Scientist: What is the target?

Colleague: A Verrucomicrobiota protein containing a GreA/GreB transcription elongation factor C-terminal domain. The site combines helical surface with neighboring loops.

Scientist: The target sequence is: MTARGAKHLRDELQKLRAANADTKRVAELEQILASIHVVDPPDPASNSVGFGATVTVKDKKGRTETYTVLGVDELDLEPDAVSWISPIGKALLAADKGDWITLEDGRAAKIVKIERKSDA

Our starting nanobody, numbered sequentially along its chain, is: QVKLEESGGGLVQAGGSLRLSCAASERILDNYMVAWFRQAPGAEREFVAVILWKNGSPYYADSVKGRFTISRDNAKVTVYLQMNNLKREDTAVYFCAVDDLSNEGDSYNSFDYWGQGTQVTVSS

Structure prediction before any mutation:
Amino acid sequence: MTARGAKHLRDELQKLRAANADTKRVAELEQILASIHVVDPPDPASNSVGFGATVTVKDKKGRTETYTVLGVDELDLEPDAVSWISPIGKALLAADKGDWITLEDGRAAKIVKIERKSDA
Amino acid sequence: QVKLEESGGGLVQAGGSLRLSCAASERILDNYMVAWFRQAPGAEREFVAVILWKNGSPYYADSVKGRFTISRDNAKVTVYLQMNNLKREDTAVYFCAVDDLSNEGDSYNSFDYWGQGTQVTVSS
């Protein structure tokens, strides 16, 4: 396991412990960290939005939308692309999973999922 | 009021490397992003690279992807731009800039704080 991978697992464990959530996942992480070797760890950015992330949001009526945060010259690459310099792109980059943001049409929506394709 | 000071510029032969530094006068907040821009003589200023302060996530212009690496040192409150395999077209004044993600501005021109720039000259 790389130092970067180990840090990601410790950060996830700390967040889950602080939230007192997902006790099965907590126990799983504790076991992995207790027996650390070089293995492929979970992505350390799973709870925060970074450049290139695809973010799923859910509004108060349960409707979901996706956004992929890209550069201005990449907006044609994805149907759900938003520029990182735009207000919605910046709002996404400032947020973590579980946060509420304001969409361009004024609706409040919660970040429920963050996905990253290979970004290394 | 964040003050930014770039350093590390200079003259380098094509194929060479330089590392630019951008030191901030005070702690950069987690909600900030820090970017490098460059401006060649007679050209418009262009985006080079950006990093999110909170998590280190980077993004690069296509023209520098694979050759340049942006990074940060949280303890020194410094952002770096490692420039490898430099080409003549990389010759420019390089500027460091900071923007708050909560700022509703929507352009590169609306970045809150700018350094004065450092010259990079690539010779053949």

How do they meet?

Colleague: The binder's CDR2 covers target F51 and reaches E74 and L93 to D96, while CDR3 lies against target W84, I85 and K90. All structures and binding effects here are computed, so they may be mistaken.

Scientist: Round one edits the binder with L52->W, Y59->E and S107->F. What happens?

Colleague: Predicted affinity is much lower, and no reliable pose emerges. In CDR2, L52 originally rests against target F51 and L93, and Y59 against F51, G71, E74 and W84; CDR3's S107 grazes I85. Tryptophan may crowd its site and glutamate may repel E74, but their effects can't be separated. The starting design remains the parent.

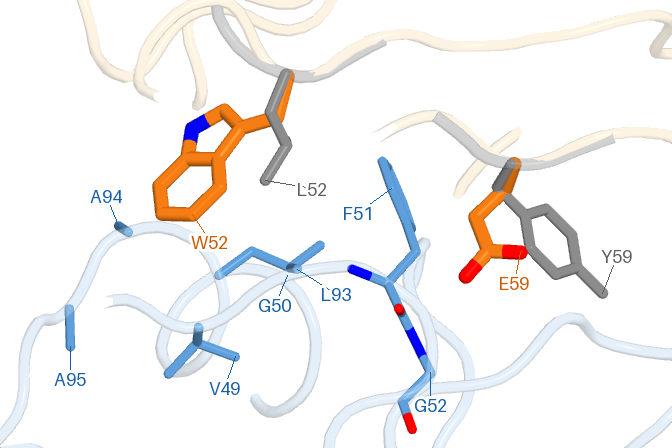
Binder edits Y59->E and L52->W with target residues including F51 and L93, showing old side chains in gray, new ones in orange and the target's residues in blue. Throughout, dashed lines are the polar contacts of just the one model drawn; only those that persist from model to model count as bonds in the text.

Scientist: What about P58->T in CDR2?

Colleague: It is predicted to stabilize the complex, so this becomes the parent. Both residues only brush target F51, but neighboring binder S57 now packs against that ring. Removing proline's backbone constraint may let the loop settle closer.

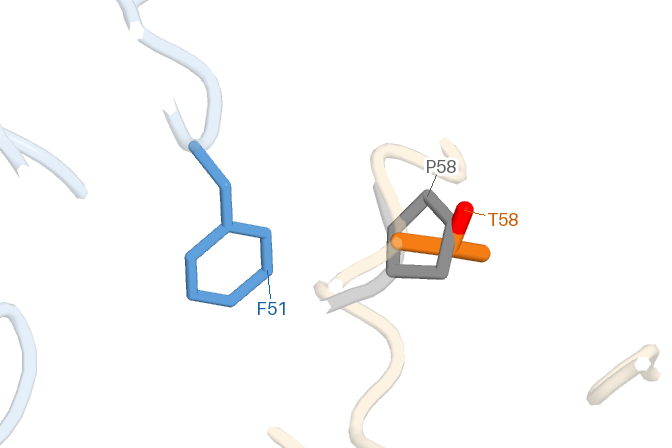
P58->T beside target F51.

Scientist: And Y108->N in CDR3?

Colleague: Predicted affinity is lower, and the parent stays. Tyrosine lies against target W84 and I85, whereas asparagine only skims I85 and K90. The binder shifts, trading the backbone hydrogen bonds from its N103 and G105 to target K90 for one from S110. A small polar group seems a poor cover for this hydrophobic patch.

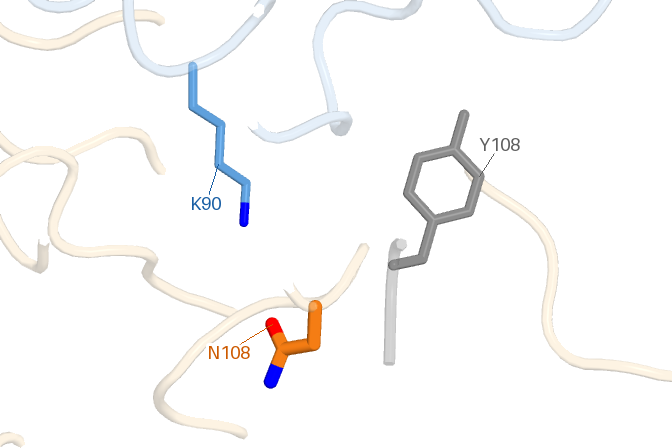
Y108->N with target K90.

Scientist: How does F111->Y fare, also in CDR3?

Colleague: It is predicted to destabilize the complex greatly and is dropped. Phenylalanine sits against target W84 and I85; with tyrosine, the binder has no dependable placement. The only addition is a hydroxyl, which may lack room or a hydrogen-bond partner.

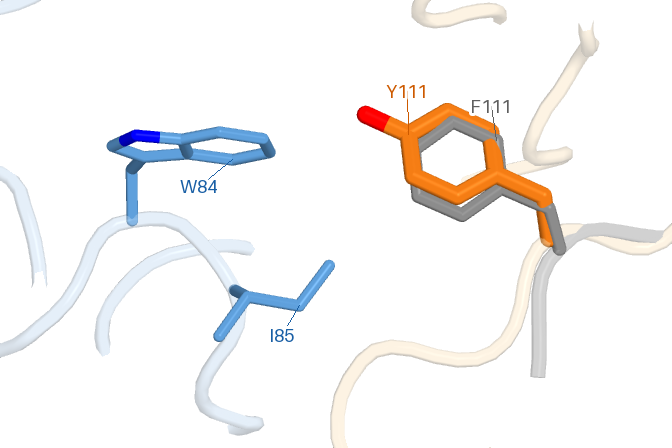
F111->Y with target W84 and I85.

Scientist: Next come Y59->S, L101->R and N103->H.

Colleague: Predicted affinity is far lower, the pose is uncertain, and we keep the parent. There, Y59 hydrogen-bonds to target E74, while in CDR3, L101 packs against K90, L93 and A94, and N103's backbone bonds to K90. Serine gives up a broad ring and arginine brings positive charge near a lysine, so either could contribute.

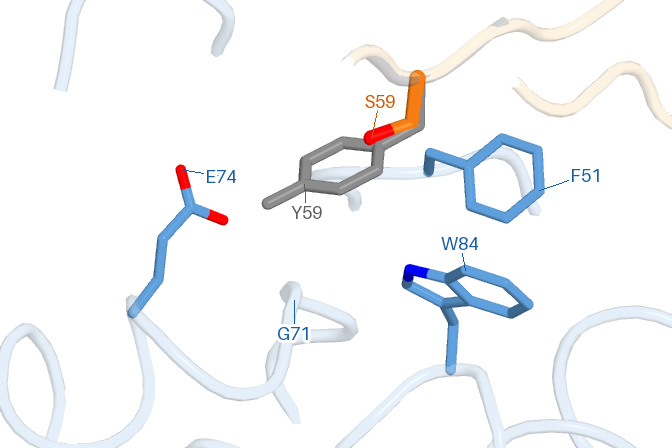
Y59->S with target F51, G71, E74 and W84.

Scientist: What does S107->L do alone?

Colleague: The edit is predicted to destabilize the complex and isn't kept. Leucine reaches target P87, and binder Y59 gains a hydrogen bond to D73. However, binder Y108 loses its hold on W84 and I85, and G105 its bond to K90. The extra bulk apparently disturbs more useful CDR3 contacts.

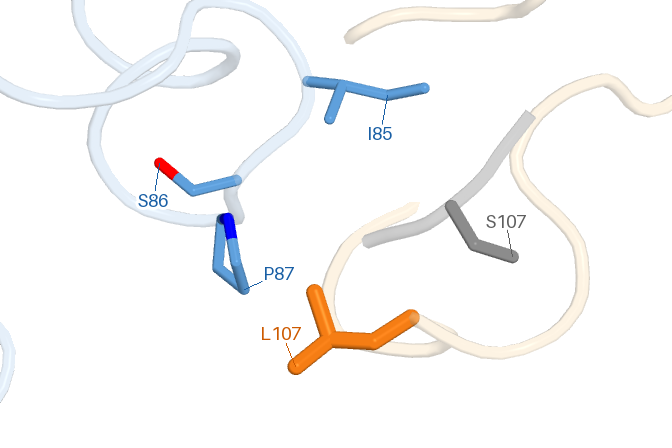
S107->L with target I85, S86 and P87.

Scientist: And L52->R?

Colleague: Predicted affinity is much lower, so the parent stands. Arginine replaces leucine's packing on target F51 and L93 with a hydrogen bond to L93's backbone. The pose moves, and binder K54 loses its bonds to the backbone of L93, A94 and A95. Leucine's compact, nonpolar shape probably helps hold CDR2 in place.

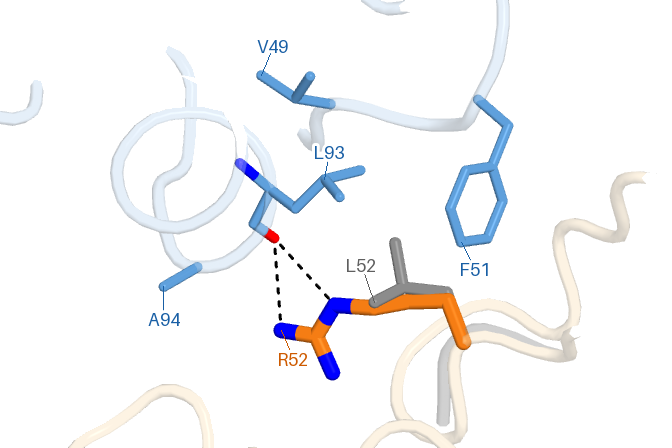
L52->R with target V49, F51, L93 and A94.

Scientist: Suppose we combine S57->Y, Y59->L and D99->T.

Colleague: Together they are predicted to destabilize the complex, and none carries forward. Y57 spreads across target P42, V49, G50, F51 and R116, hydrogen-bonding to R116, but serine's bond to F51's backbone disappears. L59 retains only F51 and W84, and T99 in CDR3 loses aspartate's salt bridge to K90. The binder also shifts, costing K54 its bonds to L93 and A95. The new packing apparently can't offset these losses.

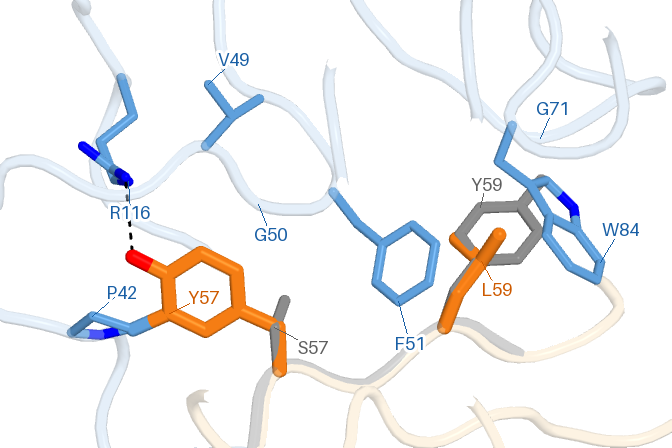
S57->Y and Y59->L with target residues including F51, W84 and R116.

Scientist: What about M33->D, S57->N and G105->K?

Colleague: Predicted affinity is far lower, with no trustworthy pose, so all are discarded. In the parent, CDR1's M33 lies against target W84 and K90, S57 bonds to F51's backbone, and G105 bonds to K90. Burying aspartate or placing lysine near K90 could be costly, though neither is tested alone.

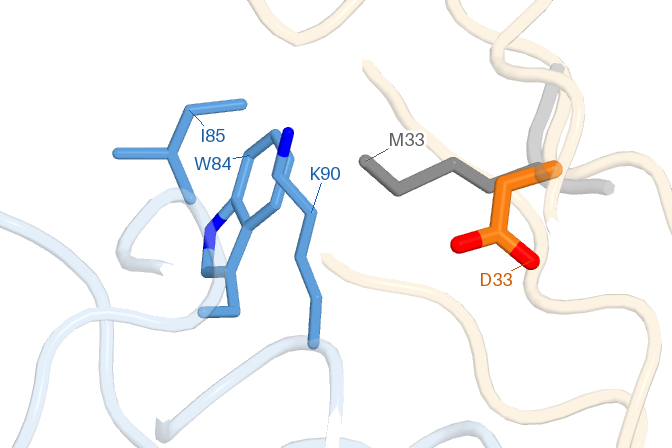
M33->D with target W84, I85 and K90.

Scientist: How about K54->F, S57->W and T58->Y?

Colleague: This set is predicted to destabilize the complex severely; its placement is unclear and the parent stays. Phenylalanine cannot reproduce K54's side-chain salt bridge to target D96 or donate side-chain hydrogen bonds to the nearby backbone. Large rings at 57 and 58 might also crowd the area around target F51.

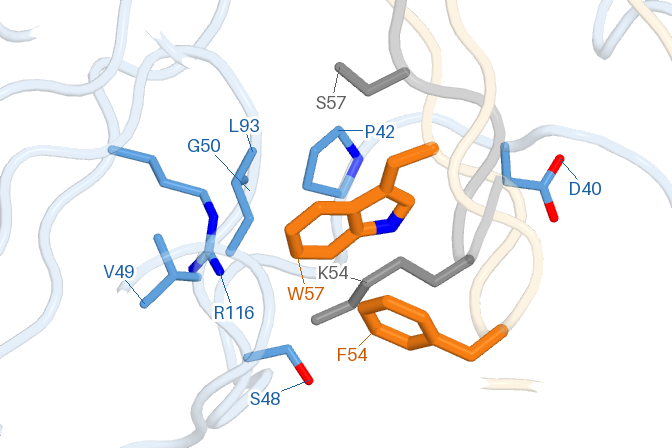
S57->W and K54->F with target residues including S48, V49 and L93.

Scientist: And L52->W with S57->L and D106->N?

Colleague: Again predicted affinity is much lower, without a settled pose, and the edits are dropped. They alter L52's packing, remove S57's hydroxyl and neutralize CDR3's D106, which rests on target P87. Both sets containing W52 fare badly, which suggests crowding without isolating it.

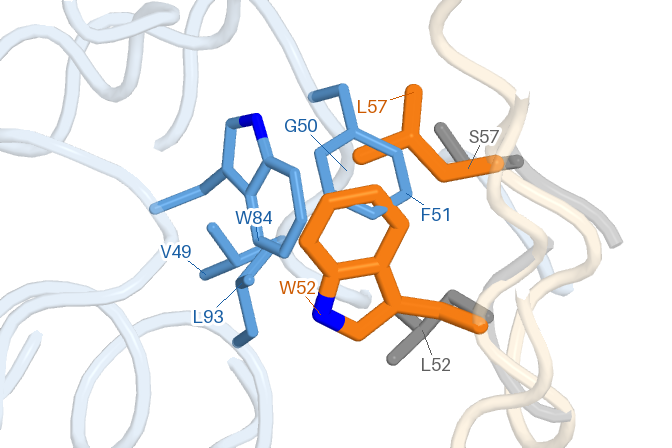
L52->W and S57->L with target residues including F51, W84 and L93.

Scientist: What does Y59->V do by itself?

Colleague: It is predicted to destabilize the complex, so tyrosine stays. Valine still touches target F51 and W84 but loses G71 and E74, including the hydrogen bond to E74. Tyrosine's reach and hydroxyl both plausibly matter.

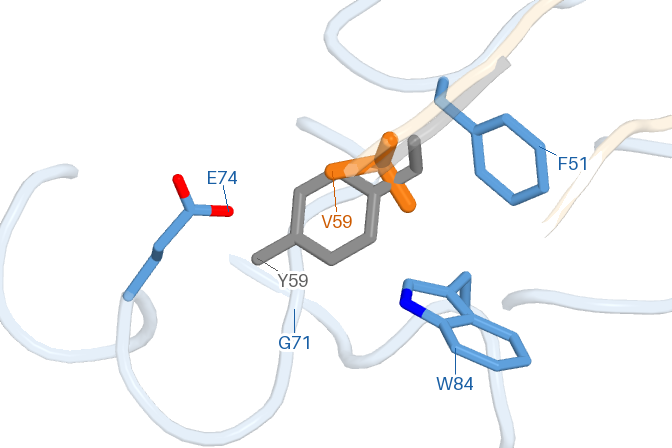
Y59->V with target F51, G71, E74 and W84.

Scientist: Now Y32->R, W53->M and E104->T, one in each CDR?

Colleague: Predicted affinity is higher, and all three enter the new parent. Positions 32 and 53 make no consistent target contact before or after, and 104 merely grazes target P87 either way. The contacts don't explain the gain, and no single edit can take credit.

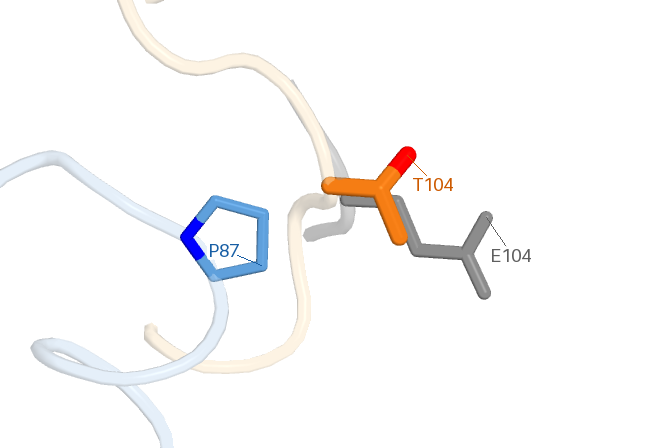
E104->T beside target P87.

Scientist: What follows from Y59->H, D100->G and L101->F?

Colleague: The combination is predicted to destabilize the complex and is set aside. Histidine keeps packing on target F51, G71 and W84 but loses tyrosine's hydrogen bonds to G71 and E74. F101 retains leucine's partners, while G100 gives up a faint contact with K90. Binder S57 stops packing on F51, and N103 and G105 lose their bonds to K90, perhaps because the loops rearrange.

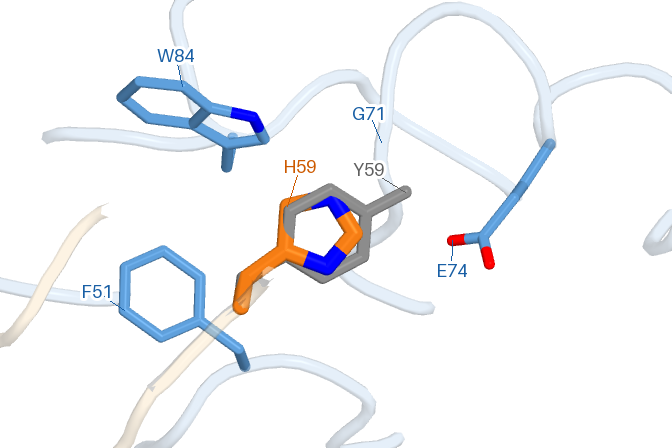
Y59->H with target F51, G71, E74 and W84.

Scientist: And L101->V, N103->L and F111->Y?

Colleague: Predicted affinity is far lower, no convincing pose appears, and the parent is retained. Valine shortens the side chain facing target K90, L93 and A94, and leucine replaces a residue whose backbone bonds to K90. F111->Y is already strongly unfavorable alone, so we learn little about the other two.

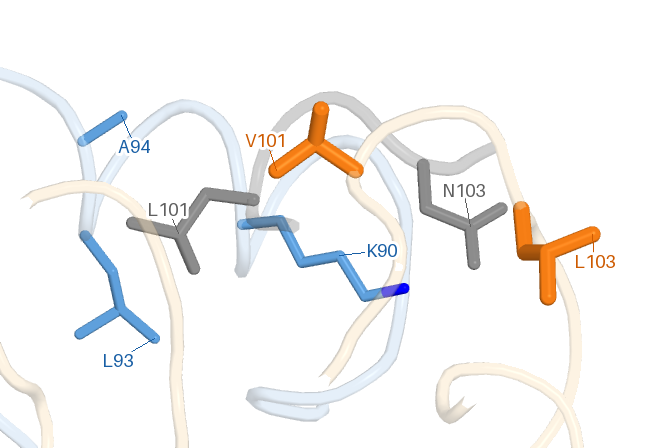
L101->V and N103->L with target K90, L93 and A94.

Scientist: Which design is best overall?

Colleague: The one carrying Y32->R, W53->M, P58->T and E104->T. Its predicted affinity is much higher than the starting design's, though the modelled interface is only moderately certain. Its sequence is: QVKLEESGGGLVQAGGSLRLSCAASERILDNRMVAWFRQAPGAEREFVAVILMKNGSTYYADSVKGRFTISRDNAKVTVYLQMNNLKREDTAVYFCAVDDLSNTGDSYNSFDYWGQGTQVTVSS

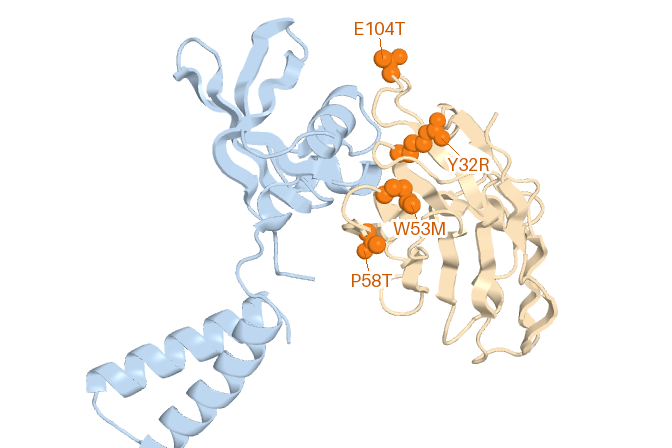
The final complex, with the target pale blue, the binder pale orange and side chains differing from the start as orange spheres.

Scientist: What does this target want from a binder?

Colleague: The predictions favor fitted hydrophobic cover: binder L52 against target F51 and L93, Y108 and F111 against W84 and I85, and Y59 spanning F51 and W84 while hydrogen-bonding to E74. Binder M33, F47, V50 and L101 complete that surface. Around it, the best model keeps binder K54 paired with target D96, D99 with K90, small polar N55 and S57 bonding to the target backbone, and the N103 and G105 backbones holding K90, although these are not tested singly.

Threonine is favored over proline at binder position 58, and the predicted gains come from edits outside the core contacts. The predictions argue against arginine at 52, shortening 59, leucine at 107, a small polar residue at 108 and a hydroxyl at 111.